Client: What stands out at this site on the target, a cyclic nucleotide-binding domain-containing protein from a Rhodospirillales bacterium?

Consultant: A phenylalanine on a helix rich in leucine and isoleucine, offering an aromatic ring for a binder to pack against. Every structure and outcome here comes from prediction, with no binding measured.

Client: Here are the sequences.

Target: MADKGAVTIECRAGDVLFEQGQPGDRAYMVRDGLLEVSLIVNGDKQVLGAVGPGEIVGEMALIDDQPRMATVTALDDCVLLAIDRASFRTRLDATDKTTRHLLNRFIHLIRAMAARLAESRAQPR

Starting minibinder: MSEYEKEALAFLLKALRIYIEYIVFDGGSPLSFEEFFELFFKMAKERLPKEFVEELKREYKKL

How do they meet?

Consultant: That phenylalanine is the target's F106. The binder's first helix lays L9, L12, L13, L16 and I20 along a nonpolar surface that includes it and the target's L48, L103 and I110. The other binder helices reach the target's L102, L109 and M113.

Client: What happens when the binder takes the swaps E5→N, L12→D, R17→K and F36→Y?

Consultant: This variant ranks worse than the start. It has no reliable pose, so its contacts cannot be read. Binder L12 normally lies against the target's F106, L109, I110 and M113, and burying an aspartate there is a plausible cost, though the other swaps may contribute.

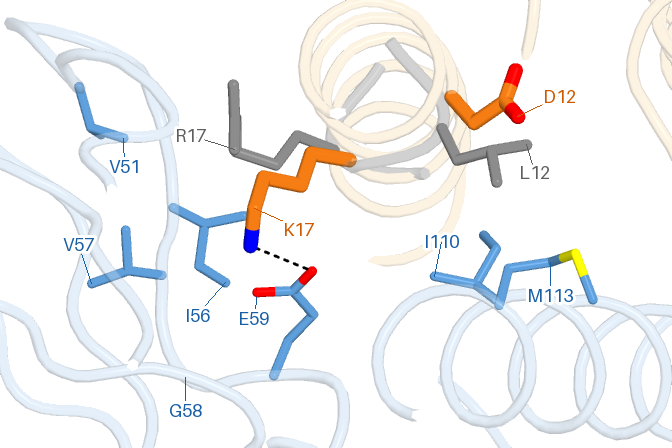
Swaps R17→K and L12→D near target V51, I56, I110 and M113, with old side chains gray, new ones orange and target residues blue. The close-ups each come from a single predicted structure, whose polar contacts are dashed; the text follows the consensus of the predictions, so the two can differ.

Client: What about F25→I with E59→N?

Consultant: The pair outperforms the start in silico and becomes the running best. Binder F25 reaches the target's M29, I56, I83 and R91, whereas isoleucine keeps only M29. Binder position 59 just grazes the target either way. Elsewhere, binder Y60 gains a hydrogen bond to the backbone of target L102, but the contacts give no clear explanation.

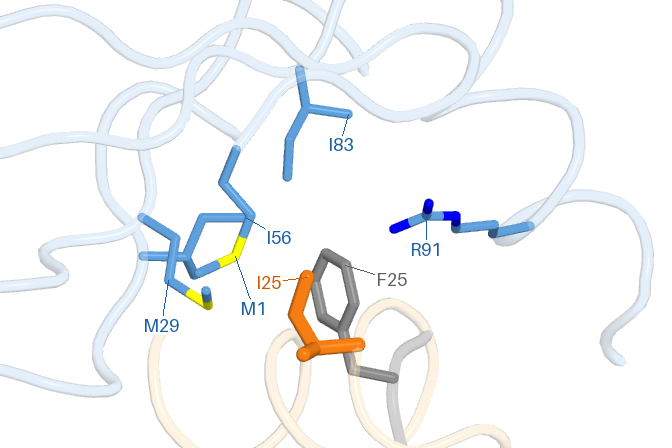
Swap F25→I with target M29, I56, I83 and R91.

Client: And adding E21→V and I23→L?

Consultant: Together they are predicted to be beneficial, and both carry forward. The binder's glutamate only brushes the target's G54, E55 and I56, while valine settles against I56, probably a better match for that nonpolar side chain. Binder L23 keeps target T95 and also reaches T99. Either swap could be responsible.

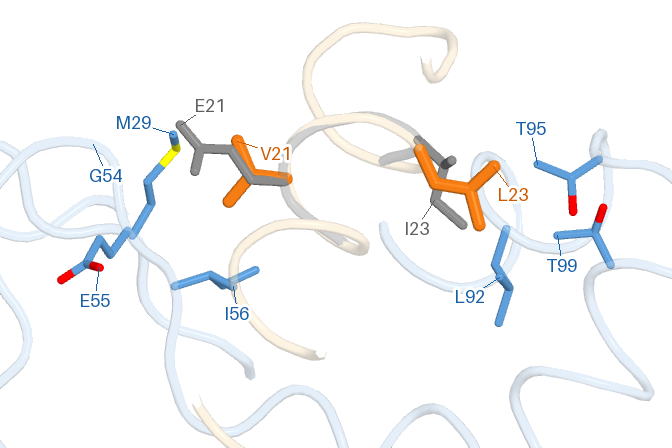
Swaps I23→L and E21→V with target G54, E55, I56, T95 and T99.

Client: How do S2→M, L23→F, L56→F and K61→M fare?

Consultant: They underperform the running best in silico. Binder F23 loses target T99 and scarcely reaches T95, while binder F56 trades target M113 for F106 and L109. Neither new methionine holds a steady contact, and binder position 61 loses its backbone hydrogen bond to target R105. The rings may fit less well than the leucines.

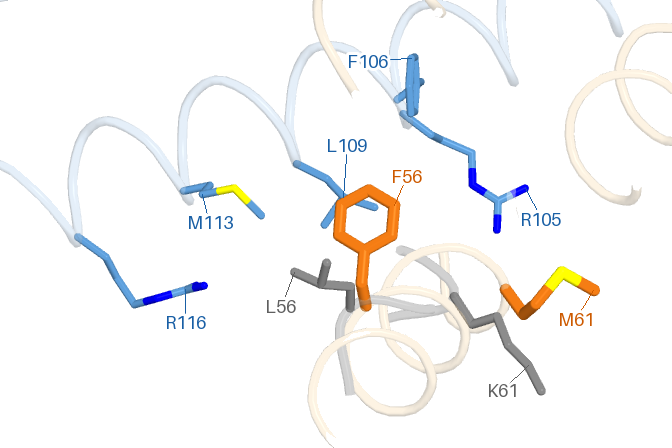
Swaps L56→F and K61→M with target R105, F106, L109 and M113.

Client: Suppose the swaps are E5→K, K14→Q, L56→E and L63→V.

Consultant: That set ranks worse. Binder Q14 gives up the lysine's salt bridge with target E55. Binder E56 barely reaches target M113, where leucine packs, and V63 largely withdraws from the target's R105, H108 and L109. Binder position 5 stays marginal. Lost charge pairing and looser packing are both plausible causes.

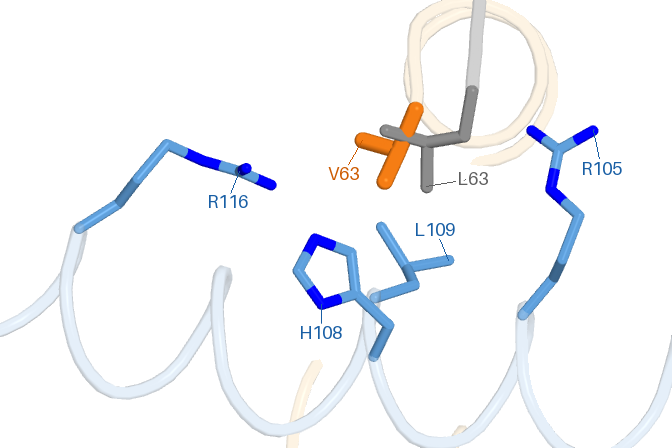
Swap L63→V with target R105, H108 and L109, the old binder laid onto the new pose.

Client: What do A10→K, R17→S, F33→A and N59→E do?

Consultant: This variant ranks better and is the new running best. Binder S17 replaces the arginine's packing on target V51 and I56 with a hydrogen bond to the I56 backbone, something a short hydroxyl side chain does well. Binder K10 stays on target L48. Binder A33 keeps target L102, exchanging L103 and F106 for T99, and the restored binder E59 packs against target L109 and A112. The credit cannot be divided.

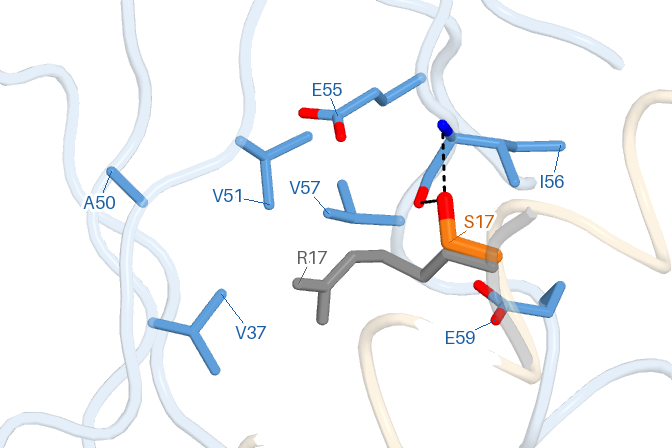
Swap R17→S with target V51, E55, I56 and V57.

Client: How about A15→Q and V21→K?

Consultant: The combination is predicted to be deleterious. Binder position 15 touches target F106 with either side chain, but K21 leaves target I56 for G54, and binder V24 loses target L92. A long, charged side chain may cover this nonpolar spot less well than valine.

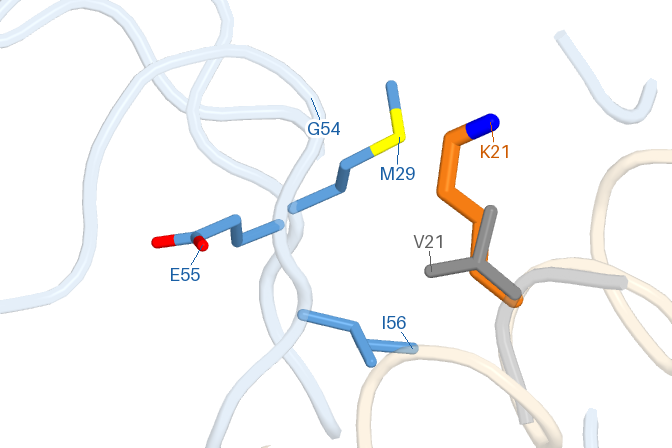
Swap V21→K with target G54, E55 and I56.

Client: And K14→Y with F52→I?

Consultant: In silico, that underperforms. Binder K14 forms a salt bridge with target E55 and a hydrogen bond to the backbone of target A50, whereas tyrosine merely rests against E55. Binder position 52 is peripheral either way, so the lost polar contacts are the likelier cause.

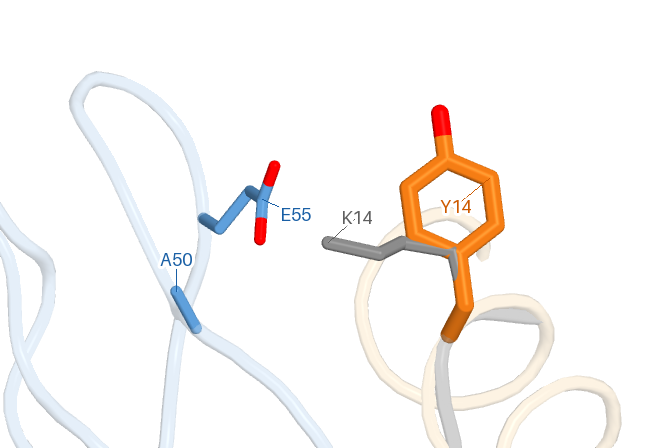
Swap K14→Y with target A50 and E55.

Client: What comes of E5→K, L12→K, F37→L and F40→V?

Consultant: They rank worse than the running best. Binder K5 forfeits a salt bridge with target R116, and K12 brings charge beside the target's F106, I110 and M113. Binder F37 spans the target's L102, L103 and F106, but leucine makes no lasting contact. Binder V40 still reaches target F106. Several of these changes could hurt.

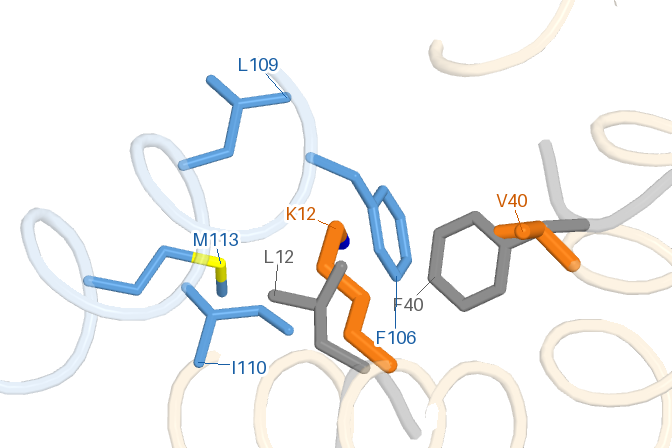
Swaps L12→K and F40→V with target F106, L109, I110 and M113.

Client: What if V21→E comes with Y60→K?

Consultant: The result ranks far worse. Binder E21 only skims target I56, and K60 loses the tyrosine's packing on target R105 and F106. A flexible lysine probably cannot replace that broad ring. A new salt bridge from binder E51 to target R116 does not make up the difference.

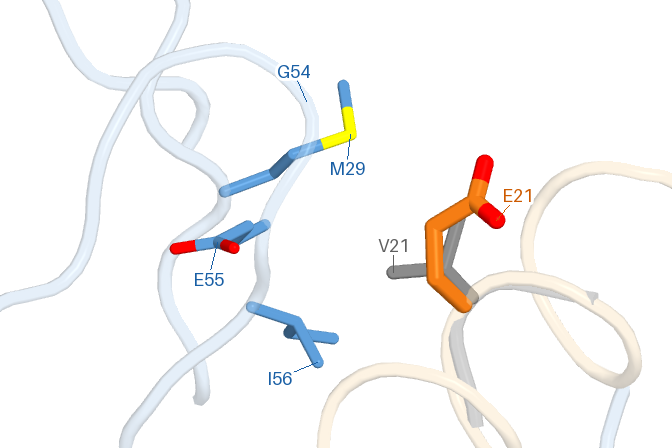
Swap V21→E with target G54, E55 and I56.

Client: How does L12→F do alongside F37→Y?

Consultant: That pair is predicted to be strongly deleterious. Binder Y37 gains a hydrogen bond to the backbone of target L102 but loses L103. Binder positions 12, 15 and 60 all lose contact with target F106, suggesting that the extra bulk disturbs the packing around that ring.

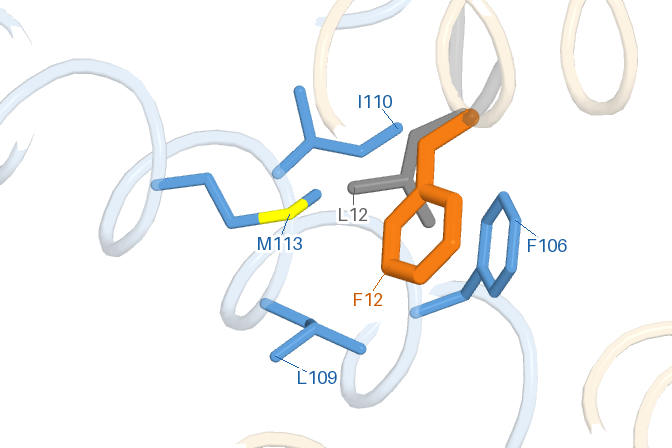
Swap L12→F with target F106, L109, I110 and M113.

Client: What about L63→H alone?

Consultant: It is predicted to be neutral, so leucine stays. At the binder's tip, histidine keeps the target's R105 and H108, loses N104 and adds a hydrogen bond to H108. Such a bond at the edge may be worth little because water competes for it.

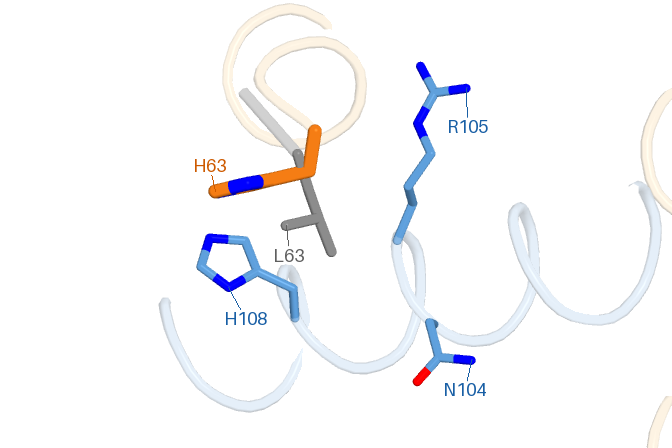
Swap L63→H with target N104, R105 and H108.

Client: And L9→Y with F40→M?

Consultant: They underperform by a wide margin in silico. Binder Y9 keeps the leucine's contacts with target L48, I110 and A114 and extends to M69, M113 and L117, but binder L13 loses target L48. Binder M40 remains on target F106. Tyrosine may crowd its neighbour or bury its hydroxyl unpaired, though the methionine could also matter.

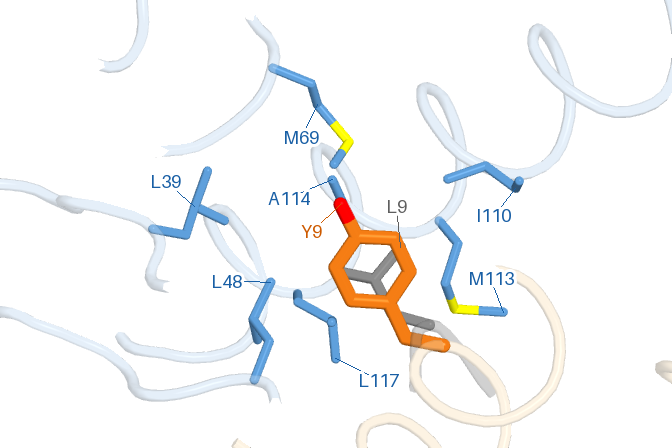
Swap L9→Y with target L48, M69, I110, M113, A114 and L117.

Client: What is the effect of L23→I and E59→S?

Consultant: This variant ranks worse. Binder I23 keeps target T95 but loses T99, while the short S59 leaves target A112 and hardly reaches L109. The salt bridge from binder E55 to target R116 also disappears. Reduced reach at either swapped position could be to blame.

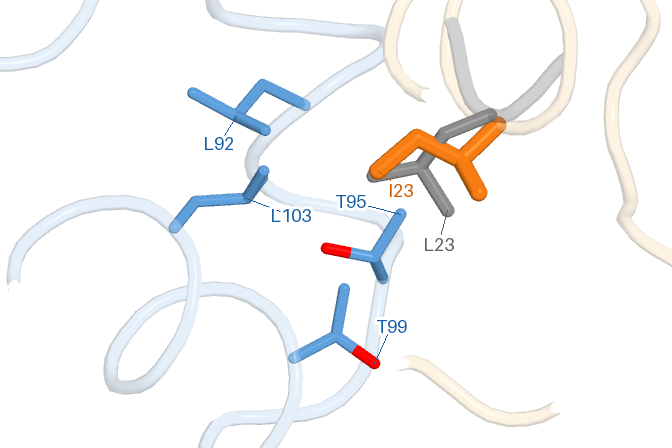
Swap L23→I with target L92, T95, T99 and L103.

Client: What does L12→A do by itself?

Consultant: It outperforms the running best in silico and takes its place. Alanine keeps the target's F106 and I110 while giving up L109 and M113, and binder E5 and L9 now pack on M113. A small, helix-friendly residue may let the helix seat more comfortably, which also fits the poor showing of variants with aspartate, lysine or phenylalanine here.

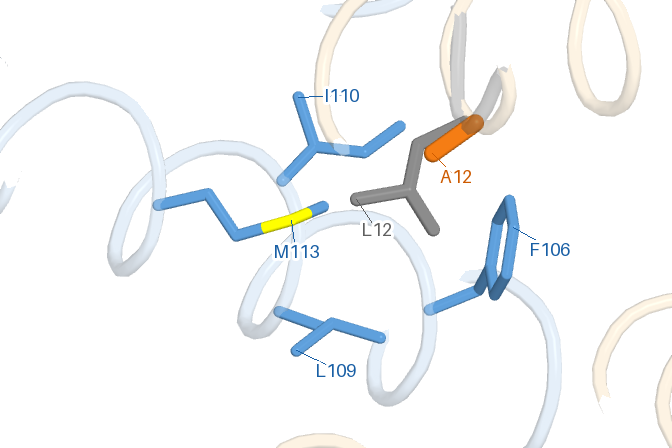
Swap L12→A with target F106, L109, I110 and M113.

Client: From there, what about L9→N, V21→A, L23→R and L56→I?

Consultant: These rank far worse, with no trustworthy pose. In the running best, binder L9 sits among the target's L48, I110, M113 and A114, a poor setting for a polar amide. Binder V21, L23 and L56 also pack against the target, so the cause cannot be narrowed down.

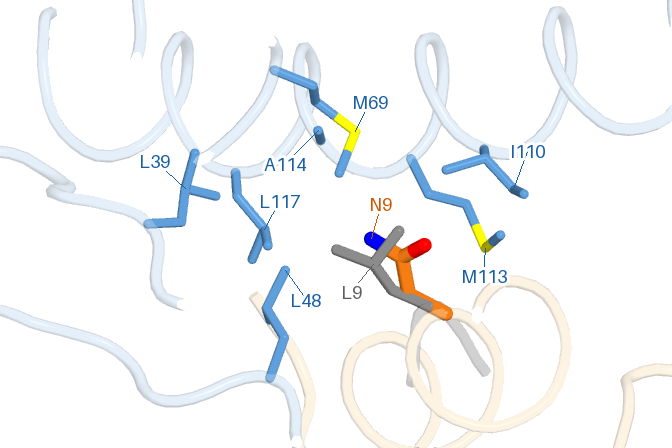
Swap L9→N with target L48, I110, M113 and A114.

Client: And L9→F, A12→V, L16→H and I25→K?

Consultant: The set is predicted to be highly deleterious, and the pose is too uncertain to interpret. Binder L16 ordinarily nestles among the target's E59, M60, F106, I107 and I110, where histidine may be too polar. Added bulk at binder positions 9 and 12, or charge beside target M29, could also interfere.

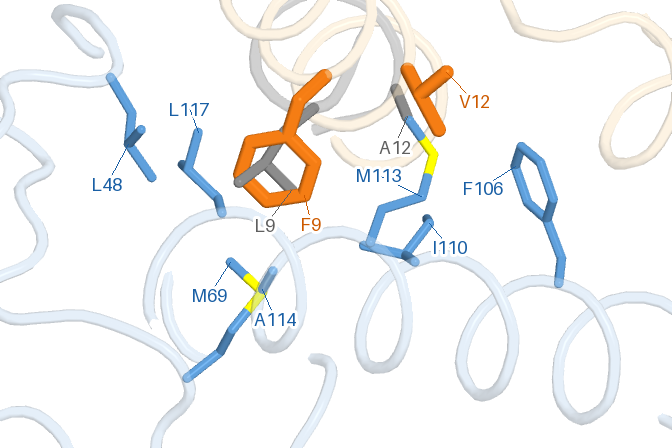
Swaps L9→F and A12→V with target L48, F106, I110, M113 and A114.

Client: How do K6→I, A12→L, L13→Q and A33→I turn out?

Consultant: They underperform heavily in silico. Binder I6 removes a like charge near target R121 but cannot keep the hydrogen bond to target Q46. Binder Q13 loses target L48 and I110, L12 loses target F106, and I33 trades target T99 for L103. Weakened packing along the first helix is a likely cause.

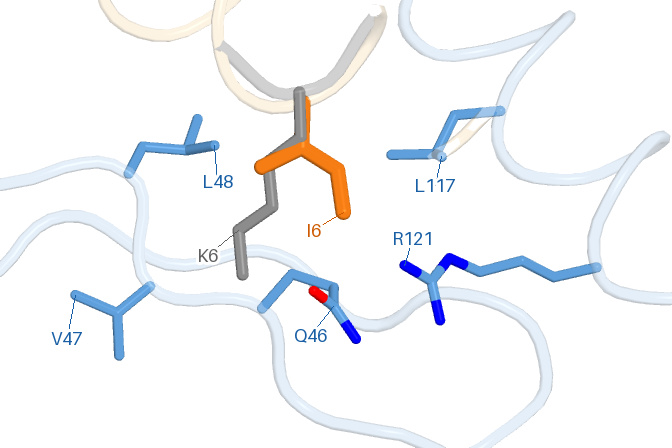
Swap K6→I with target Q46, L117 and R121.

Client: What about L63→A?

Consultant: It ranks about the same, so the running best stands. Alanine still touches the target's R105 and H108, although contact with N104 goes, as does binder E59's hydrogen bond to H108. As with histidine, the binder's tip appears tolerant.

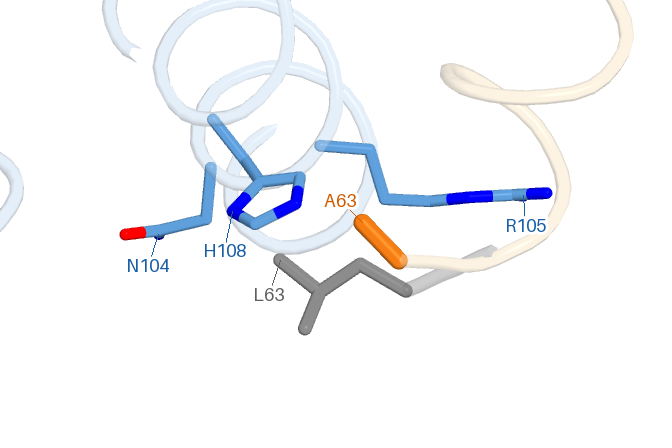
Swap L63→A with target N104, R105 and H108.

Client: Which design is best overall?

Consultant: The variant that introduces L12→A, which ranks far better than the start and has a confidently predicted interface. It also carries A10→K, R17→S, E21→V, I23→L, F25→I and F33→A, with binder position 59 back at glutamate.

Its sequence: MSEYEKEALKFALKALSIYIVYLVIDGGSPLSAEEFFELFFKMAKERLPKEFVEELKREYKKL

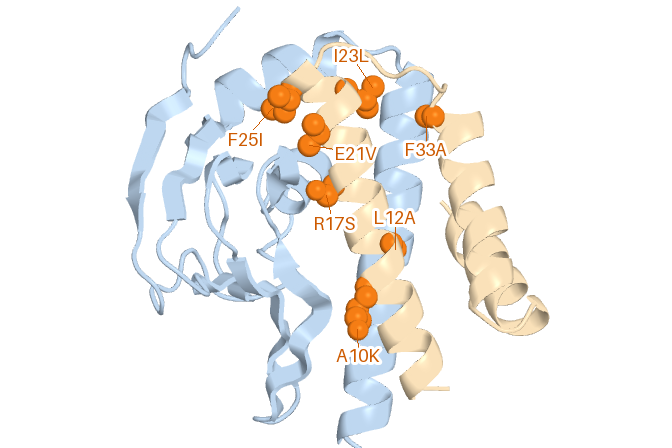
The whole final complex, target pale blue and binder pale orange, with side chains that differ from the start as orange spheres.

Client: So what does this target want from a binder?

Consultant: The predictions favor a closely fitted nonpolar core. Binder leucines at 9, 13 and 16, with I20, cover the target surface from L48 and I110 to F88 and L103. Around target F106, they favor alanine at binder position 12, the only improvement traced to a single swap, and retaining the rings of F37, F40 and Y60. Binder V21 suits target I56, L23 suits target T99, and L56 suits target L109 and M113.

At the rim, the favored designs pair binder K14 with target E55, binder E5 and E59 with target R116, binder K6 with target Q46, and binder S17 with the backbone of target I56. Binder position 63 accepts leucine, histidine or alanine.

The evidence, mostly from combined swaps, argues against charged or polar residues in the core, large rings at binder positions 9 and 12, and charge at 21. Above all, the predictions favor side chains that fit their space, even when a larger one would touch more of the target.